Designing a minibinder for a plasmid pRiA4b Orf3-like domain

How can a small helical protein hold on to a surface where greasy side chains lie among exposed backbone groups? It has to cover the hydrocarbon without leaving polar atoms cut off from both water and a hydrogen-bond partner. That is the problem posed by this site on a plasmid pRiA4b Orf3-like domain-containing protein from Alphaproteobacteria. Every structure and binding outcome here comes from computation, and none has been measured.

Target sequence: MSIIELKITIEYIEPAVMRTLQVPVDIRLDRLHLTIQAAMGWTNSHLYMFEAGGATWGLPDPDFGGDDLPANKTTLAEVIEDTGARTINYLYDFGDSWDHTIKIGKISDPIPGELYPRLTNIAGRCPPEDVGGAPGYEEFLEAMSDPKHPEHADLKTGYSSGRYRSGSATRSRSRSSS

Starting binder, 74 residues: MTLEEEAALYIAGLLSPEEKEEAKKKIKAELKKMSEEEVNEFQKKTFQVIVKLMQEGKPVNNPPKGFAELFEGQ

Predicted starting complex, target first:
Amino acid sequence: MSIIELKITIEYIEPAVMRTLQVPVDIRLDRLHLTIQAAMGWTNSHLYMFEAGGATWGLPDPDFGGDDLPANKTTLAEVIEDTGARTINYLYDFGDSWDHTIKIGKISDPIPGELYPRLTNIAGRCPPEDVGGAPGYEEFLEAMSDPKHPEHADLKTGYSSGRYRSGSATRSRSRSSS
Amino acid sequence: MTLEEEAALYIAGLLSPEEKEEAKKKIKAELKKMSEEEVNEFQKKTFQVIVKLMQEGKPVNNPPKGFAELFEGQ
């Protein structure tokens, strides 16, 4: 079993959010998705997609002939071999559009006694689910850092309870589930 | 059960609605007490519990409910 290092960055946000994983090269893409969810602390509440070399892999949809290949029938090794890609794009939540770049790193032997996948490096705090993508996260950080912000108390209550804030635009942009 | 184990169950979707709410409050309260380094270590440990659950065959976060299941009155 060969192990590959993946460096995963969430695009378009500051401060930077990065996670470094070591995974079996033959991991299925649906399992890689769940691995990334765990690394980010997300709850797998939305659709996802991987993209490399012009091909896409996602959740199987037996009711529609979508363009996505089935993630549960494709391994990371197959993606790398078939595309020759050095990066893979990962999109989680088509409403909030959490775009990630996965940089393909070194292949190594597993460390005896270690459990894989492994989370080996963490940079930055992962955005809350349903915060409204990168723009919503930027506003969230500003509001949470300033007790005088008009939405400070509402964000704390609404974020915790899952209620939308007042204001219809925020409601429509921050609700990406369902 | 450790805080990391409880967080793993929360993230994995293996808690009842009532347990999920209680776990969320507890985890948030404890995270506020931690330094950045302590939070990173907590996340690494929580991640390892989630991986262990996946290897034991536990359903770790089902796919988003299928389009029909979201509208069923279950």

In the starting model, the binder's third helix lies across the site. Its F47 sits among the target's L21, T35, A38, A39 and P117 to L119. Its N40, Q43 and K44 gather around the target's I122, while its Q48 and Q55 hydrogen-bond to the target's backbone. All edits are to the binder, and each variant is compared with the parent sequence, meaning the best design up to that point.

1. Is N40D+I50V predicted to hurt or help binding to the target? It hurts. Both edits are in helix 3. N40 rests against the target's I122, whereas D40 only grazes it, and the shorter V50 still reaches the target's A38. A negative charge may be unwelcome beside isoleucine, but the binder also moves, and neither edit is tested alone.

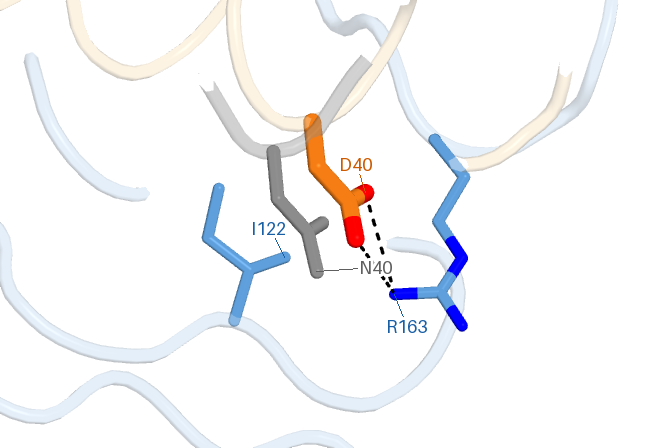
N40D beside the target's I122 and R163, with the old side chain gray, the new one orange and target residues blue. The close-ups each come from a single predicted structure, whose polar contacts are dashed; the text counts only contacts that most of the models share.

2. Would K25A+F71L change how the binder is predicted to bind? Yes, it binds more strongly in the model. Position 25, in helix 2, has no consistent contact before or after. In helix 4, F71 has none either, but L71 settles against the target's R125. The binder repositions, and its Q48 gains contact with the target's R118 and a hydrogen bond to the L119 backbone. Leucine plausibly suits the hydrocarbon stem of arginine, though K25A may contribute. Both edits enter the parent sequence.

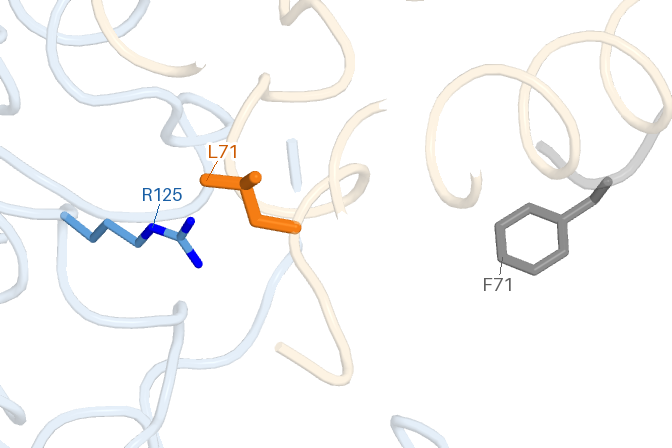
F71L near the target's R125, with the old binder overlaid on the new pose.

3. Is the N40E+Q55N variant expected to bind better or worse than the parent sequence? Far worse. The parent's N40 hydrogen-bonds to the target's I122 backbone, while E40 loses that bond and hardly meets the residue. Further along helix 3, N55 keeps the bond to the target's Y116 backbone but, one carbon shorter, loses contact with L115. The binder's Q43 and Q48 lose backbone bonds too, suggesting that the whole helix is unseated.

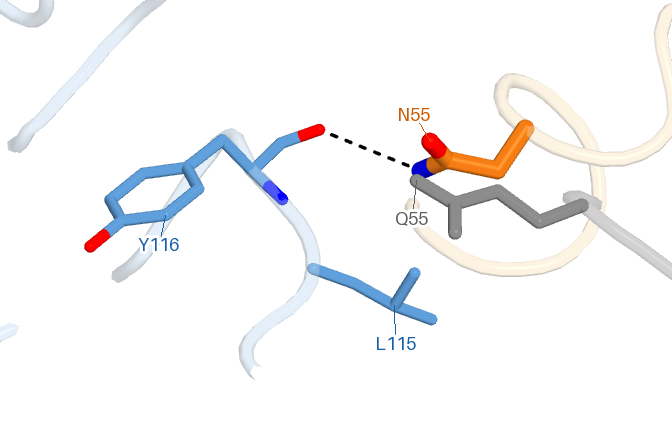
Q55N beside the target's L115 and Y116.

4. Does N40H+V51I hurt or help predicted binding? It hurts. H40 still leans on the target's I122 but lacks the backbone bond. I51 adds the target's L115 to valine's contact with P117. Meanwhile the binder shifts, and its Q43 and K44 lose their bonds to the target's A39 and T120 backbones. The extra hydrophobic contact apparently fails to make up for these losses.

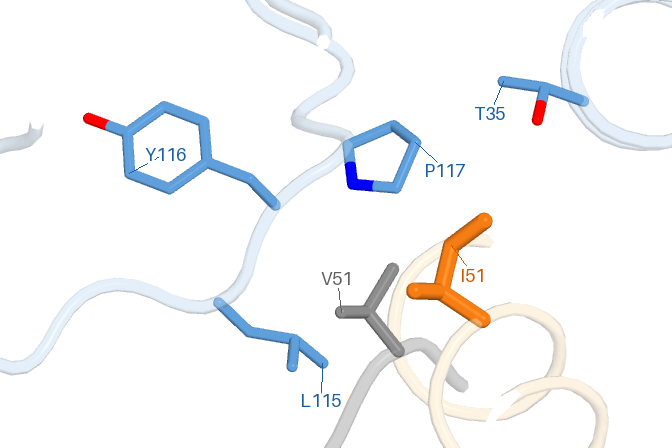
V51I among the target's T35, L115, Y116 and P117.

5. Would P64R+L71I make any difference to predicted binding? Yes, it becomes far weaker. The binder's loop residue P64 brushes the target's W42 and T43, but R64 finds no lasting partner. I71 leaves the target's R125 for its L47, and the binder's Q48 loses its backbone bonds. Removing proline may loosen the loop, and isoleucine's branching near the backbone may redirect helix 4. Either could be responsible.

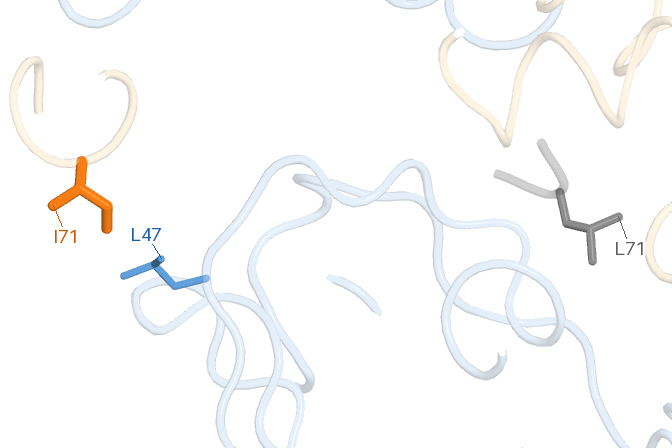
L71I near the target's L47, with the old binder overlaid on the new pose.

6. Should the E36M+Q43L variant bind better or worse than the parent sequence, by prediction? Neither; about the same. Position 36, in helix 3, just trades a glancing contact with the target's G124 for one with R125. L43 cannot make glutamine's bond to the target's A39 backbone, yet it still lies against I122. That bond therefore seems dispensable, at least in this pairing. The parent sequence stays.

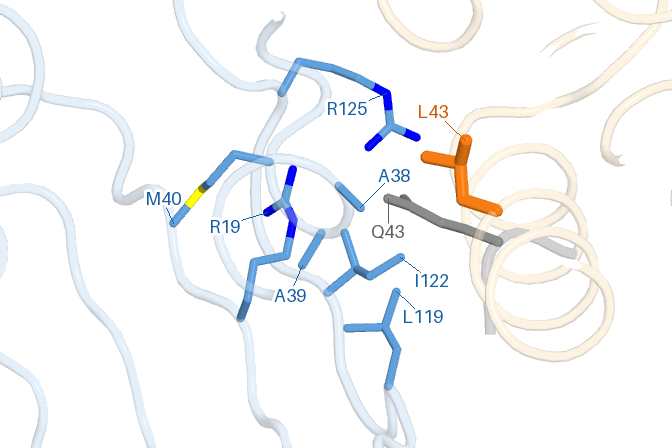
Q43L amid the target's R19, A38, A39, M40, L119, I122 and R125.

7. Is Q43F+F67T expected to hurt or help binding? It hurts greatly. F43 loses the bond to the target's A39 and only skims L119 and I122. In helix 4, T67 retains the main-chain bond to the target's G41 and also nestles against it. Since leucine is tolerated at 43, the missing bond seems an insufficient explanation. The ring may fit poorly, or losing F67 may disturb the binder's own fold.

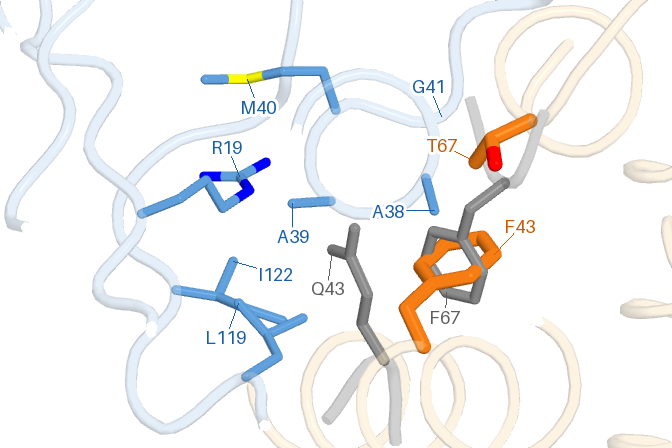
Q43F+F67T with the target's R19, A38 to G41, L119 and I122.

8. Would Q55N+L71M bind any differently in the model? Yes, more weakly. N55 again keeps its bond to the target's Y116 and gives up L115. The flexible M71 does not hold leucine's place against the target's R125, and the binder's Q43 and K44 lose backbone bonds as it shifts. Each edit removes a packing contact, so the cost cannot be assigned to just one.

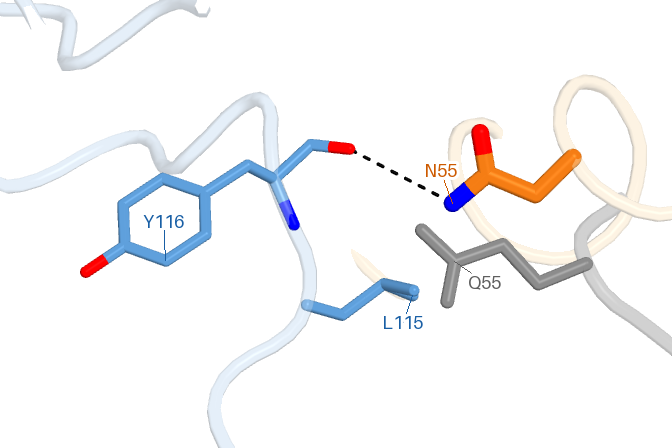
Q55N next to the target's L115 and Y116.

9. Is the V39I+N40R variant predicted to bind better or worse than the parent sequence? Far worse. In the parent, V39 of helix 3 has no regular target contact, and N40 touches and hydrogen-bonds to the target's I122. The variant yields no reliable bound arrangement, so its contacts cannot be read. A long, positive arginine near the target's R125 could be unfavorable, but that is conjecture.

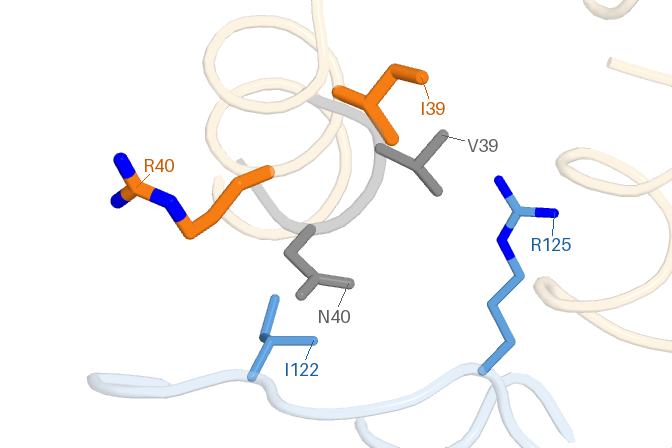
V39I+N40R with the target's I122 and R125.

10. Does K44L+Q48S hurt or help the computed binding? It hurts badly. In the middle of helix 3, L44 preserves lysine's contacts with the target's L119, T120 and I122 but not its bond to the T120 backbone. Q48 bonds to the target's L115 and L119 backbones and touches R118, whereas the short S48 keeps none of this. The binder holds its overall position, which points to the lost local interactions as the cause.

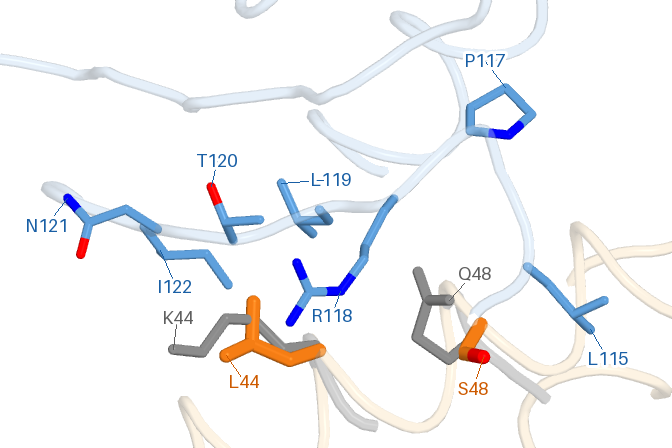
K44L+Q48S along the target's L115 and P117 to I122.

11. Would K28R+Q74L alter predicted binding? Yes, it grows stronger. Neither lysine nor arginine at 28, in helix 2, keeps a firm contact. At the binder's C-terminus, Q74 only brushes the target's R125, M144 and K156, while L74 hydrogen-bonds to R125 through its main chain. Leucine may help by positioning the tail, though the edits are not separated. Both join the parent sequence.

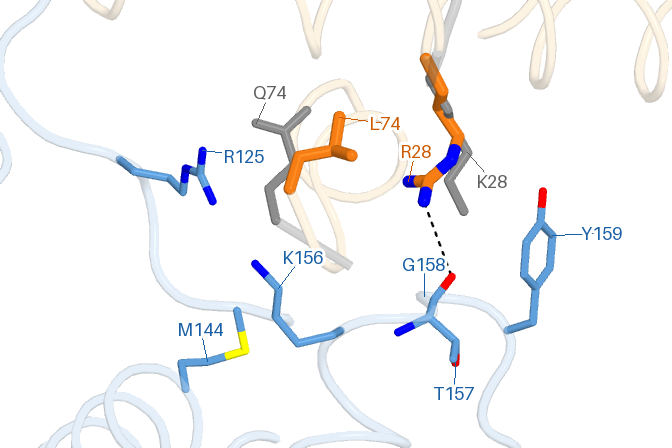
K28R+Q74L with the target's R125, M144 and K156 to Y159.

12. Is the P63T variant expected to bind better or worse than the parent sequence? Worse. Both residues make only fleeting contact with the target's T43, so the contacts do not explain the result. Proline restricts backbone rotation and may help shape the binder's loop leading into helix 4.

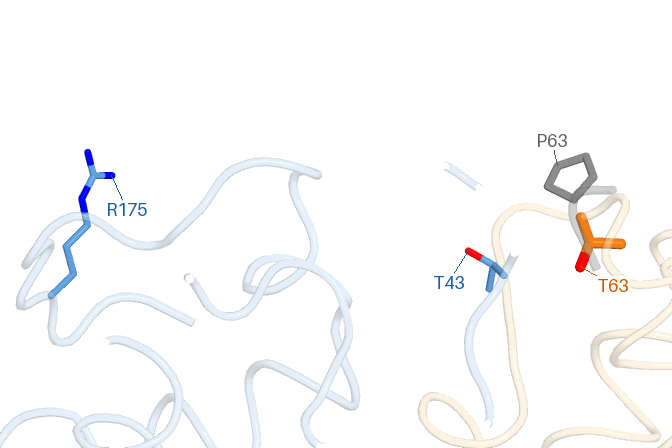
P63T near the target's T43 and R175.

13. Is K65T predicted to hurt or help binding? It helps. In the same binder loop, K65 grazes the target's T43, and T65 grazes both W42 and T43. The binder's N61 gains contact with the target's N44, and its K44 moves its packing from the target's T120 to N121. This lone edit earns the credit, perhaps because a small, uncharged side chain lets the loop sit more snugly. It is carried forward.

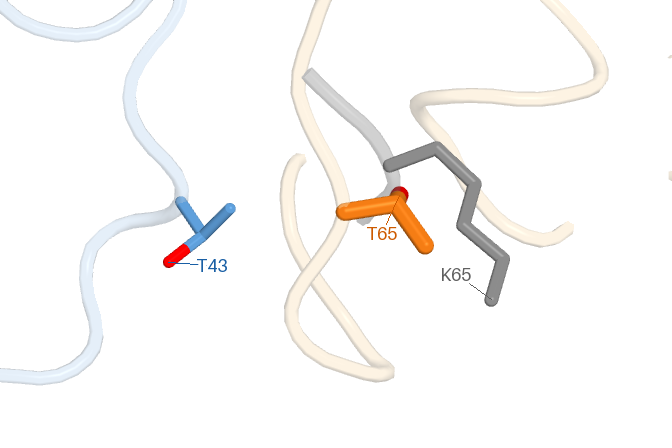
K65T beside the target's T43.

14. Would R28W+L74F change the expected binding? Yes, it becomes much weaker. In this parent, R28 lightly touches the target's T157, but W28 has no stable partner. F74 loses the main-chain bond to the target's R125 and merely skirts it. The binder's Q43 and Q48 also lose bonds to the target's A39 and P117. A bulky ring may misplace the tail, although the tryptophan could share the blame.

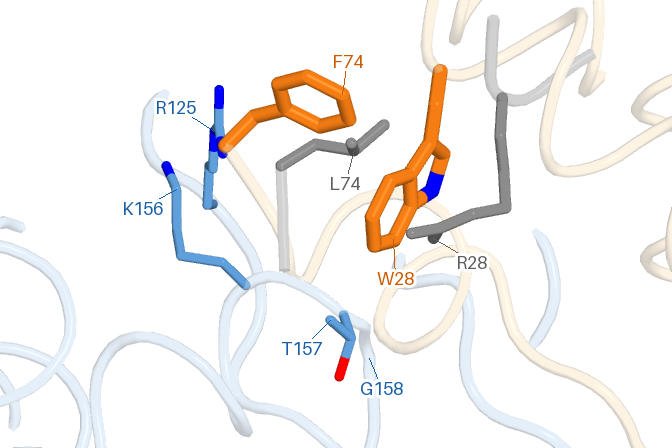
R28W+L74F with the target's R125, K156, T157 and G158.

15. Does the K44M variant bind better or worse than the parent sequence in the model? Worse. Methionine covers the target's L119 through I122, mimicking lysine's hydrocarbon stem, but has no amino group to bond to the T120 backbone. Contacts elsewhere rearrange as well. Together with variant 10, this suggests that position 44 needs a hydrogen-bond donor at its tip.

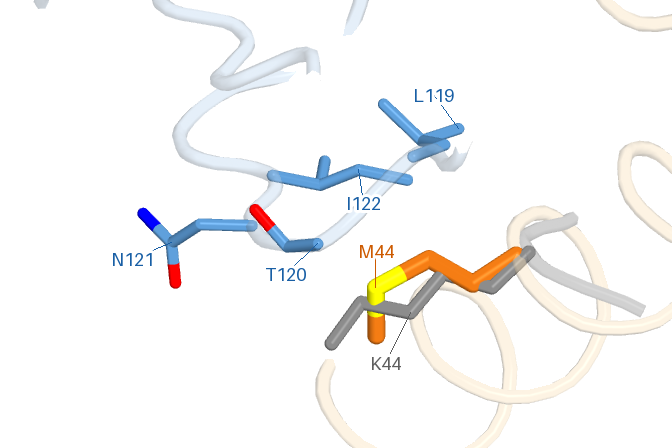
K44M against the target's L119, T120, N121 and I122.

16. Does T46M hurt or help predicted binding? It hurts. Neither residue at this helix 3 position makes a sustained target contact. Even so, the binder's Q48 loses its bond to the target's P117, its N61 leaves the target's N44, and other contacts form. The effect is presumably indirect, perhaps through packing within the binder.

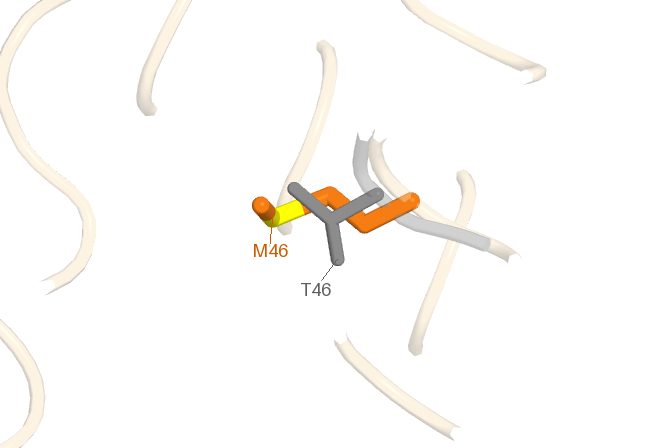
T46M, with no target residue near enough to be drawn.

The best design is variant 13, carrying K25A+K28R+K65T+F71L+Q74L. It is predicted to bind far better than the starting design, with a confidently modelled interface.

Final sequence: MTLEEEAALYIAGLLSPEEKEEAKAKIRAELKKMSEEEVNEFQKKTFQVIVKLMQEGKPVNNPPTGFAELLEGL

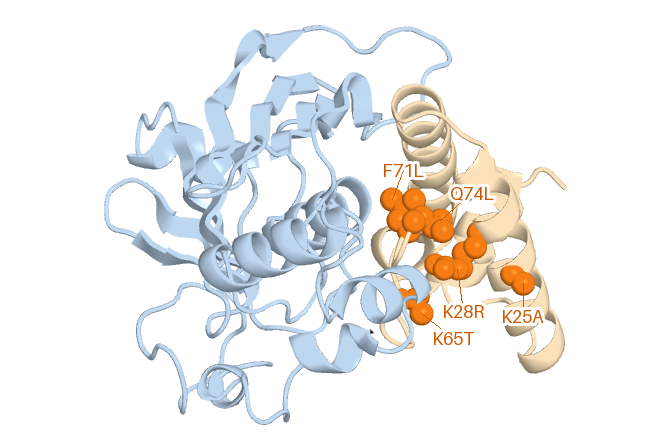
The final complex, with the target pale blue, the binder pale orange and side chains that differ from the start as orange spheres.

What does this target want from a binder? The predictions favor keeping helix 3 as it starts. Its F47, never edited, fills the hydrophobic center, with V51 against the target's L115 and P117. Around them, the favored side chains combine packing with polar tips: K44 reaches the target's T120 backbone, Q48 its L115 and P117, and Q55 its Y116. A small, neutral asparagine is favored at binder position 40, beside the target's I122, while 43 appears to accept glutamine or leucine.

Beyond that helix, the predictions favor threonine at binder position 65, the main chain of 67 and 68 bonded to the target's G41, and leucines at 71 and 74 by the target's R125. They disfavor a purely hydrophobic residue at 44, threonine at 63 and methionine at 46. With less certainty, because these edits come in pairs, they also argue against charge or bulk at 40, shorter side chains at 48 and 55, replacing P64 or F67, isoleucine or methionine at 71, and aromatic rings at 28, 43 and 74.